The chemical problem at this site was one of mixed character. The target, a bacterial pathogenicity locus protein or one domain of it, presented acidic and basic side chains close together, flanked by nonpolar stretches of helix, and the antibody Fv had to accommodate all of them. Every structure and every verdict on binding here came from computation, not from experiment.

Target sequence: MTTESRSADRALRSLQSLPGIGPSLAADLARLGFREPEDLAGQDGLTLFRMLEAHTGLRQDPLVLDAFRCACHSASSLEHDKELIKPWVWARTRPSRMELALM

Starting Fv: VH: QVQLVESGGGSVQPGRSLRLSCEASGFTFSKSRMHWVRQPPGKGLEWVSSISRSGDIIAYADSVKGRFTISRDNARNSLYLQMNSLRLEDTAFYYCAKDDYYGGEYIGAMGYWGQGTLVTVSS VL: QSVLTQPPSASGTPGQRVTISCSGSSSNIGGAFVYWYQQLPGTAPKLLIYRDNQRLSGVPDRFSGSRSGTSASLAISGLRSEDEADYYCAALDLSGDFSDVFGTGTKVTVL

Folding the sequences together gives this model.
Amino acid sequence: MTTESRSADRALRSLQSLPGIGPSLAADLARLGFREPEDLAGQDGLTLFRMLEAHTGLRQDPLVLDAFRCACHSASSLEHDKELIKPWVWARTRPSRMELALM
Amino acid sequence: QVQLVESGGGSVQPGRSLRLSCEASGFTFSKSRMHWVRQPPGKGLEWVSSISRSGDIIAYADSVKGRFTISRDNARNSLYLQMNSLRLEDTAFYYCAKDDYYGGEYIGAMGYWGQGTLVTVSS
Amino acid sequence: QSVLTQPPSASGTPGQRVTISCSGSSSNIGGAFVYWYQQLPGTAPKLLIYRDNQRLSGVPDRFSGSRSGTSASLAISGLRSEDEADYYCAALDLSGDFSDVFGTGTKVTVL
């Protein structure tokens, strides 16, 4: 029978348990050194977004910021507002491009 | 204050086994990723193995796969390395290291280290 | 297992700037953050720099890190006798199972 042969596969699946985190963003989180959901506890999604942009040298889709903010919130809280586990809700309070540039 | 104390090192012949322990205090052990790193005398650092908080995610260096087994007992604040089929090249100081957080900030790196325990494999 | 390549030694006089290079590949330095460790003689390693260029609390600002492409560098400005140690870079290697890889180490001598 199939056995899990790689710790990387387990880490990536575990990260995908976070709301807003699919296979591509889980790989990005692993590149940033996050290997399991608990690693995101107390982290700030904007900080992760900026880490990814700095590390890759490429601007990232603003939807990535929404997903990271949602994931960090979900990882940090024992209790979750039903709306705050929906990545798209975070777009409502997303900093503008000008605000991001000034930060 | 974070403390990591390794034990279980010693001299053994090739093909024998040893079990290393690392006793942790001063932090929430069950919420920390842990590592074993070794260093042959006079040589550089070599990562050996890592284990996640729950023990579900485990990785090994190719040089030890199939021979070494990392484990943890979160109730006892203890990390272990079972070393089977020991070889001359396994001779090294073995360090236990804590990953994840340092002073409340996530760093994703080995911020705290023990003082090491020596394993000597010789015939 | 991958290894990161460092020069075996570097030296300077007090007050000088010493740099230590670290060369890797796209699966480690090119894709993941670089960390730097100091190992004073007879002691365990100590983390200095995390996430390419962030100093750990208590590390003097004369230590700085950078990463570009598949290479990284640690610089020590204002070199002091207490900086005489071995220095290791490290990174997560993403090419198979995730593995933490260390550099070959650089002995810094203060002349």

Binder residues carry the prefix H: (heavy chain) or L: (light chain), target residues carry none, and numbering is sequential along each chain. At the start, the heavy chain faced the Ser7 helix and the charged stretch from Arg35 to Asp39, while the light chain reached from Ser7 past Arg31 to His55. Each mutant made one swap in the running best and was compared with it.

The swap of L:Gln54 to Asn was, by prediction, a non-event for binding. Neither amide made steady contact from this CDR-L2 position. A hydrogen bond appeared elsewhere, between H:Tyr101 and Gln43, but the starting design remained the running best.

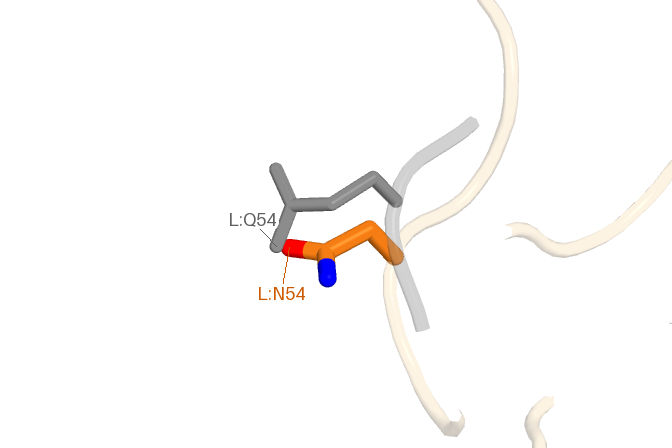
L:Gln54 to Asn, with no target residue near enough to draw; close-ups show the old side chain in gray, the new in orange and target residues in blue. In every panel, a dashed line is a polar contact in that particular model; a bond that most other predictions lack is treated as absent in the text.

With H:Ile57 changed to Trp, predicted affinity was maintained. In CDR-H2, the isoleucine had rested against Ser7, Arg10 and Ala11. Tryptophan gave up Arg10 but hydrogen-bonded to the Ser7 backbone, while some packing elsewhere lapsed. The trade was apparently even, and isoleucine stayed.

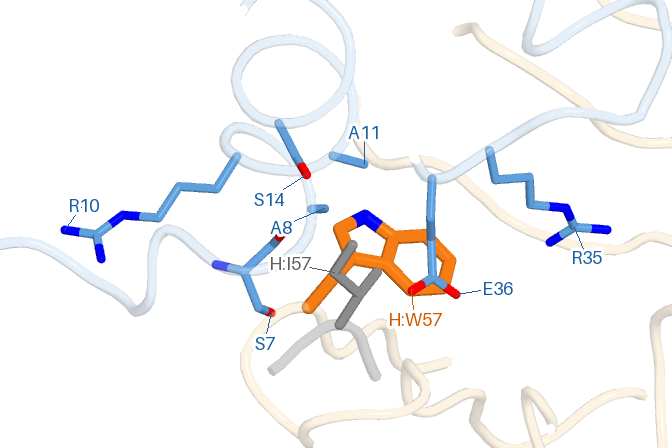
H:Ile57 to Trp, with Ser7, Arg10 and Ala11.

The model suggested that L:Ala32 to Gly left affinity higher than before, and this mutant became the running best. Both residues bonded to His55 through the CDR-L1 backbone. Elsewhere, H:Ile58 lost its hydrogen bond to Ser7 and H:Arg53 its packing against Asp39, so the contacts did not explain the gain.

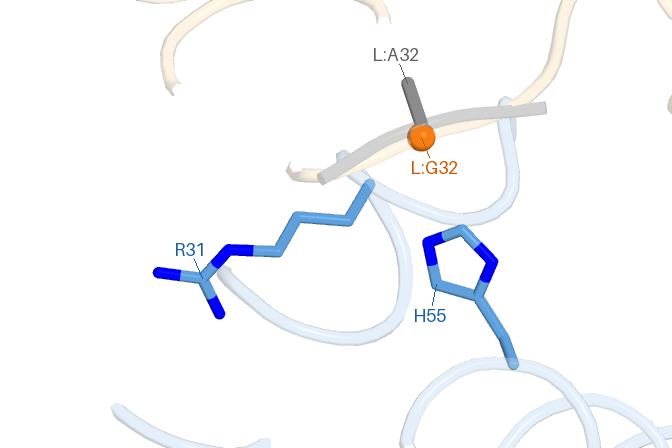
L:Ala32 to Gly, with Arg31 and His55.

Changing H:Arg53 to Tyr counted as a predicted loss for binding. The CDR-H2 arginine had formed salt bridges with Glu36, Glu38 and Asp39. Tyrosine still lay against the glutamates but carried no charge, which suggested that covering this acidic patch was no substitute for pairing with it.

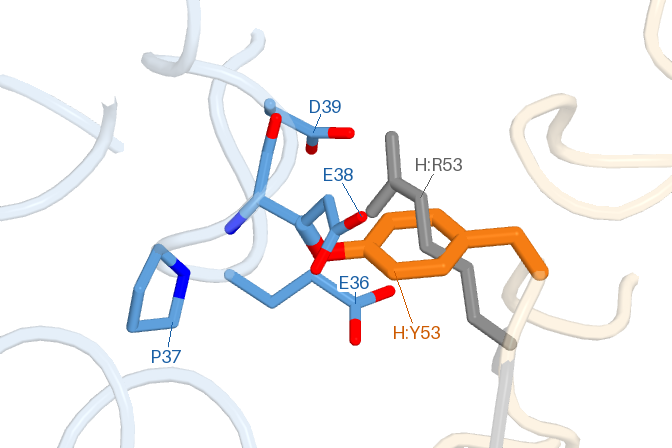
H:Arg53 to Tyr, with Glu36, Glu38 and Asp39.

The computed affinity of the H:Ile58 to Thr mutant increased, making it the running best. Isoleucine had only grazed Ser7, whereas threonine restored the backbone hydrogen bond to it. L:Asp97 also bonded to Ser7, and the H:Arg53 backbone to Glu36. Since the restored bond used the main chain, threonine probably helped by settling the loop.

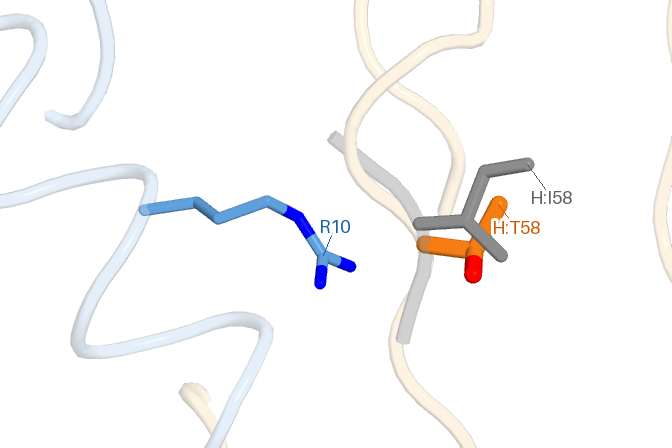
H:Ile58 to Thr, with Arg10.

In the model, H:Arg33 to Leu left affinity far lower than before. Although close to the like-charged Arg35, this CDR-H1 arginine had formed salt bridges with Glu36 and Asp39. The mutant could not be placed reliably on the target, implying that those ion pairs outweighed any repulsion.

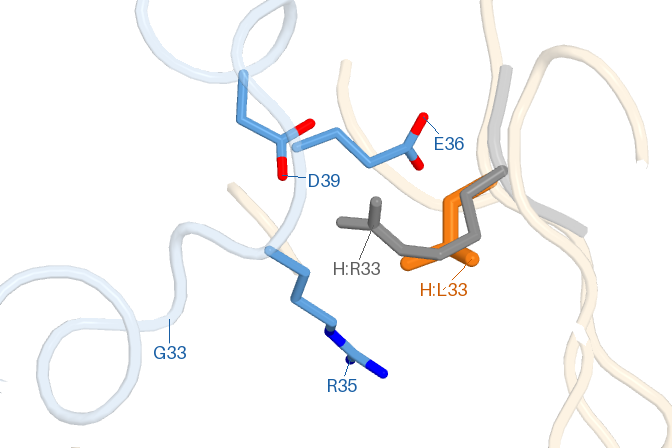
H:Arg33 to Leu, laid onto the earlier design's pose, with Arg35, Glu36 and Asp39.

The swap of L:Arg51 to His registered as a loss for predicted binding. From CDR-L2, arginine had reached Met51, whereas the shorter histidine found no lasting partner, and the backbone bond from H:Arg53 to Glu36 also went. Reach may have mattered more than charge here.

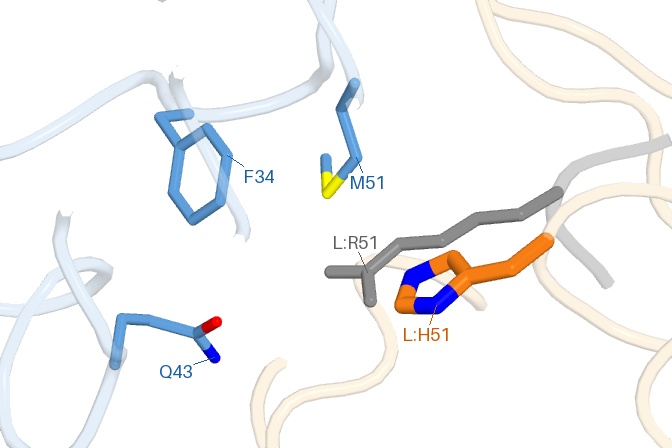
L:Arg51 to His, with Phe34, Gln43 and Met51.

For H:Ile57 to Gln, modelled affinity decreased. Glutamine merely brushed Ala11 and Ser14, and the hydrogen bonds gained with H:Thr58 disappeared, despite some new packing elsewhere. A flexible, polar side chain seemed to cover this helix less well than isoleucine or tryptophan.

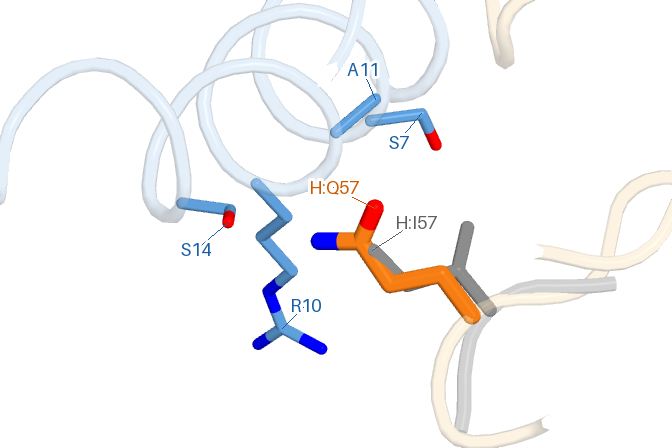
H:Ile57 to Gln, with Ser7, Arg10, Ala11 and Ser14.

The calculation put affinity far lower after L:Gly31 to Arg. The glycine backbone had hydrogen-bonded to His55, but the mutant had no dependable binding geometry. A long cation next to the target's Arg31 could have brought both crowding and repulsion.

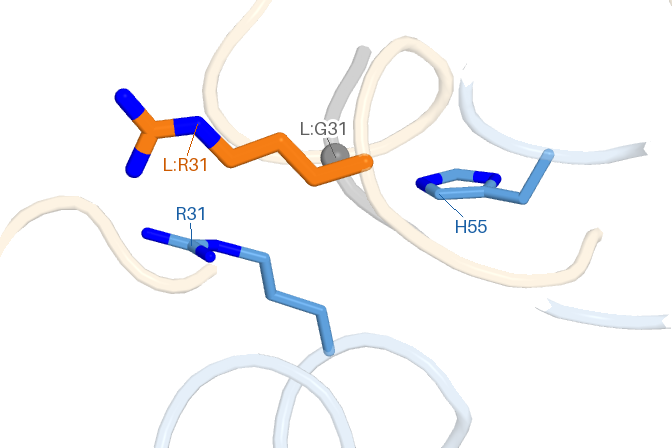
L:Gly31 to Arg, with Arg31 and His55.

Changing L:Gly32 to Val made no real difference to expected binding, and glycine was kept. Valine preserved the backbone bond to His55 and added contact with Arg31, while H:Ile57 slipped off Ala11. Because valine matched glycine, the earlier gain over alanine was unlikely to be a simple matter of size.

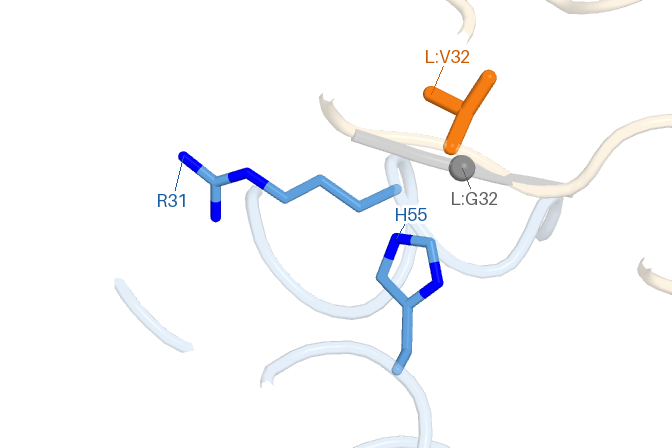
L:Gly32 to Val, with Arg31 and His55.

The predicted affinity of the L:Asp97 to Tyr mutant fell. In CDR-L3, aspartate had touched and hydrogen-bonded to Ser7. Tyrosine instead met Leu12 and Ala30, while L:Phe98 lost Ala8 and Leu12, and H:Ile57 lost Ser7. The new ring appeared to compete with its neighbour for the same nonpolar surface, and a new salt bridge between H:Lys65 and Glu4 did not compensate.

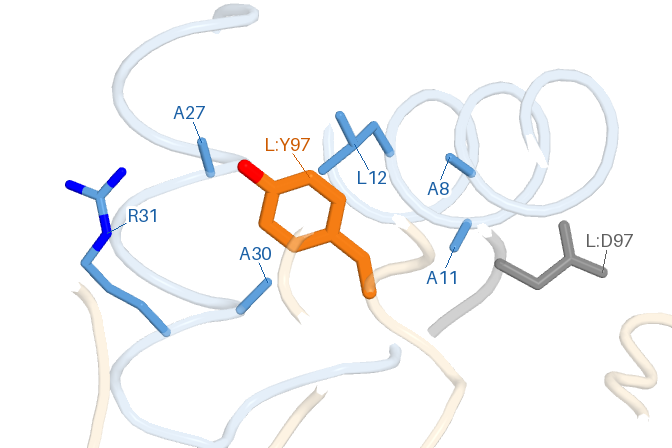
L:Asp97 to Tyr, the old binder laid onto the new pose, with Ala8, Leu12 and Ala30.

The model indicated that H:Ile57 to Val left affinity lower than before. Only a carbon shorter, valine held no steady contact with Ser7, Arg10 or Ala11. Read alongside tryptophan and glutamine, this suggested that the position needed both hydrophobicity and sufficient length.

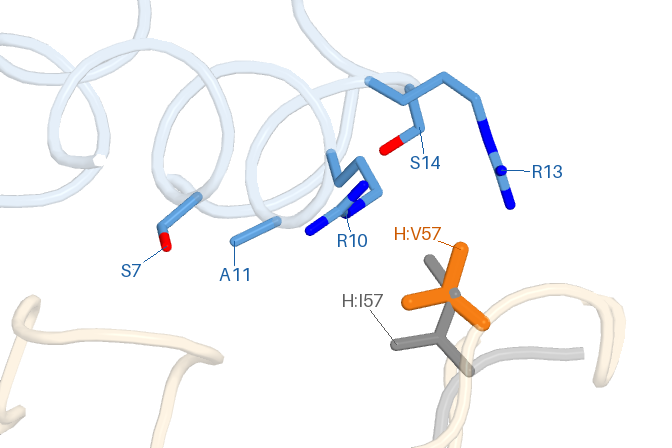
H:Ile57 to Val, with Ser7, Arg10 and Ala11.

The swap of L:Gly32 to Arg amounted to a large loss for computed binding. Where glycine had bonded to His55, arginine left the complex without a trustworthy arrangement. Valine had fitted against Arg31, so the likely trouble was much greater length, like charge, or both.

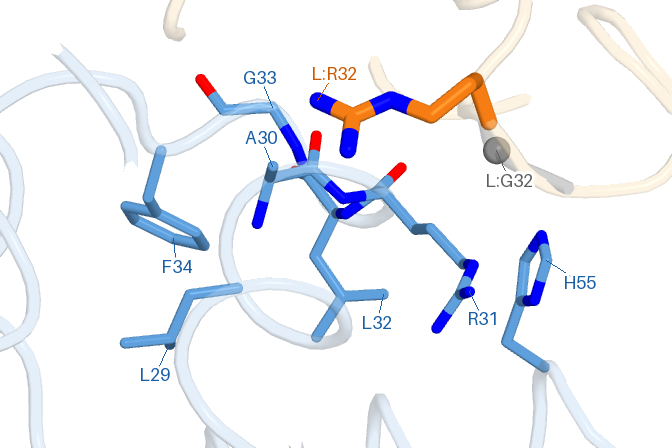
L:Gly32 to Arg, laid onto the earlier design's pose, with Arg31, Leu32 and His55.

With L:Gly31 changed to Asn, predicted affinity declined. Asparagine touched and hydrogen-bonded to Arg31, but the backbone bond to His55 was gone. As even this neutral residue was costly, charge alone was probably not the difficulty at this position.

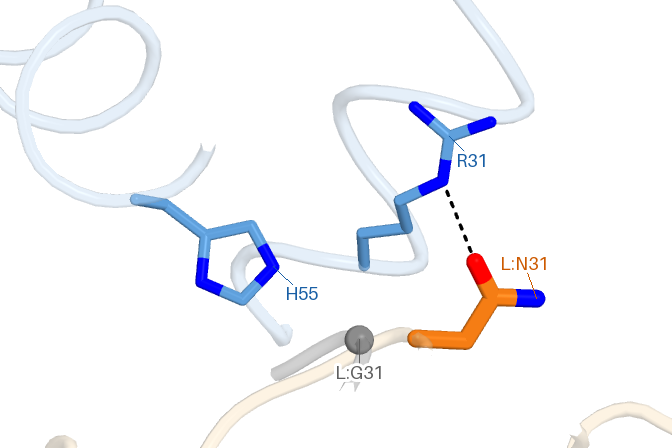
L:Gly31 to Asn, with Arg31 and His55.

According to the model, L:Phe33 to Leu lowered affinity. Both side chains lay against Leu32 and His55, but the neighbouring L:Gly32 lost its backbone bond to the histidine. The flat aromatic ring may have held CDR-L1 in register in a way that leucine could not.

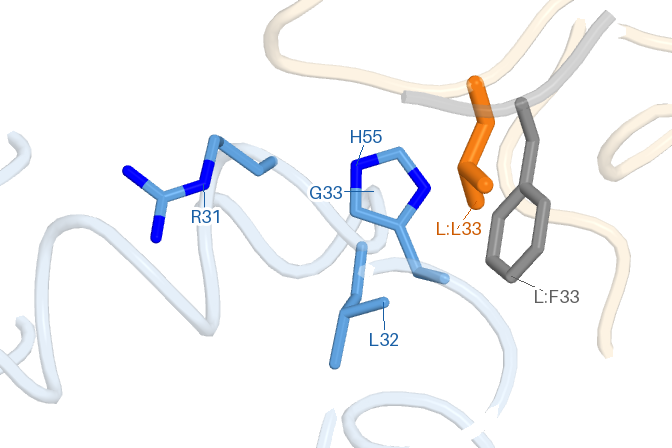
L:Phe33 to Leu, with Leu32 and His55.

Changing L:Leu94 to Ser was a severe loss for predicted binding. This CDR-L3 leucine had leaned on Arg31, and with serine no credible complex emerged. Arginine has an aliphatic stem that a hydrophobic partner can shield, although so modest a contact hardly explained the size of the effect.

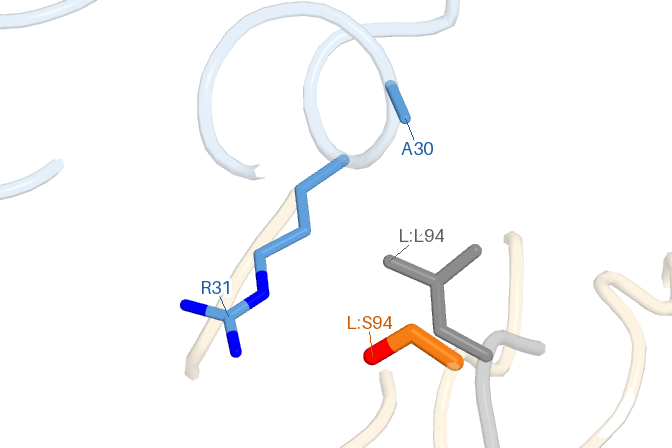
L:Leu94 to Ser, with Ala30 and Arg31.

The modelled affinity of the H:Glu105 to Ile mutant rose, and it became the running best. In CDR-H3, glutamate had touched and hydrogen-bonded to Gln43. Isoleucine gave up that bond but covered both Gly42 and Gln43, while a hydrogen bond from L:Asp97 to Ser7 lapsed. Closer nonpolar packing, or removal of a negative charge near the acidic stretch, could account for the gain.

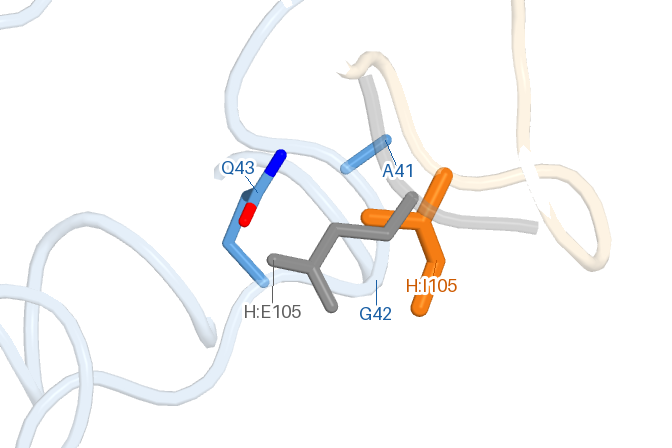
H:Glu105 to Ile, with Ala41, Gly42 and Gln43.

The model suggested that L:Gly31 to Tyr left affinity lower than before. Glycine by then made only glancing contact with Arg31 and His55. Tyrosine lay against Ala30 and Arg31, bonded to the Ala27 backbone, and bonded through its own backbone to Arg31 and His55. Across the interface, gains were mixed with losses: H:Ser52 left Glu36, H:Arg53 lost its backbone bond there, and H:Ile105 left Gly42. As with arginine and asparagine, adding a side chain may have disturbed the overall fit.

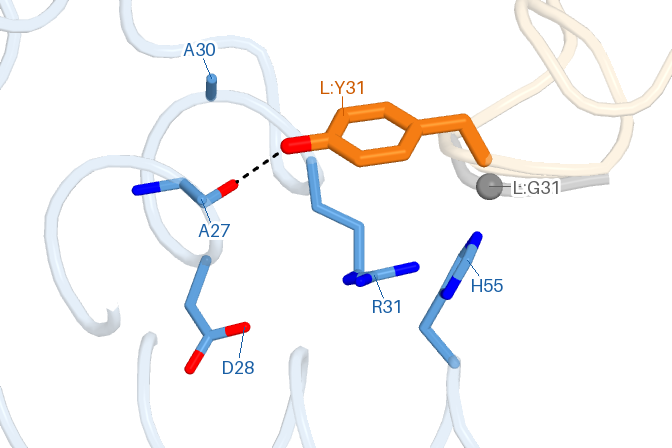
L:Gly31 to Tyr, with Ala27, Ala30, Arg31 and His55.

The best design overall therefore carried L:Ala32 to Gly, H:Ile58 to Thr and H:Glu105 to Ile. It was predicted to bind far better than the starting Fv, and its interface was modelled with confidence.

Final Fv: VH: QVQLVESGGGSVQPGRSLRLSCEASGFTFSKSRMHWVRQPPGKGLEWVSSISRSGDITAYADSVKGRFTISRDNARNSLYLQMNSLRLEDTAFYYCAKDDYYGGIYIGAMGYWGQGTLVTVSS VL: QSVLTQPPSASGTPGQRVTISCSGSSSNIGGGFVYWYQQLPGTAPKLLIYRDNQRLSGVPDRFSGSRSGTSASLAISGLRSEDEADYYCAALDLSGDFSDVFGTGTKVTVL

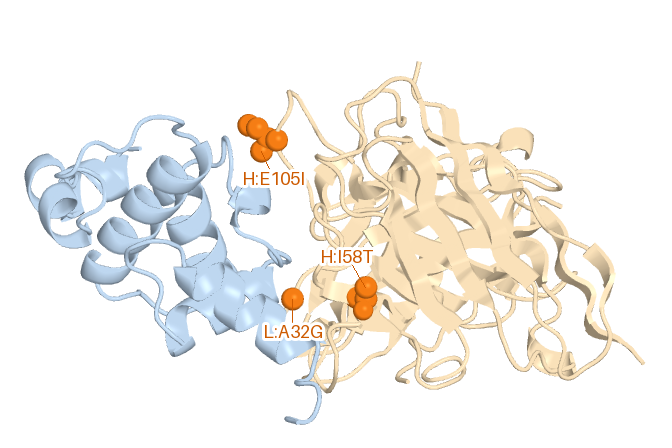
The whole final complex, with the target in pale blue, the binder in pale orange and the side chains that differ from the start as orange spheres.

Taken together, the predictions favored positive charge at H:33 and H:53, facing the acidic patch around Glu36 and Asp39. Around it they favored nonpolar packing: isoleucine or tryptophan at H:57 on the Ser7 helix, isoleucine at H:105 over Gly42 and Gln43, leucine at L:94 against Arg31, and an aromatic ring at L:33 beside Leu32 and His55. They also preferred threonine at H:58 and aspartate at L:97 near Ser7, the long arginine at L:51, glycine at L:31, and glycine or valine at L:32. H:Tyr106, L:Arg67, L:Phe98 and L:Asp100 made contacts too, but were never varied.

The predictions argued against neutralizing the heavy-chain arginines, putting arginine into CDR-L1 beside Arg31, shortening the hydrophobic contacts or making them polar, and crowding L:Phe98 with another ring. New local contacts were not enough in themselves, and had to be weighed against what the rest of the interface gave up.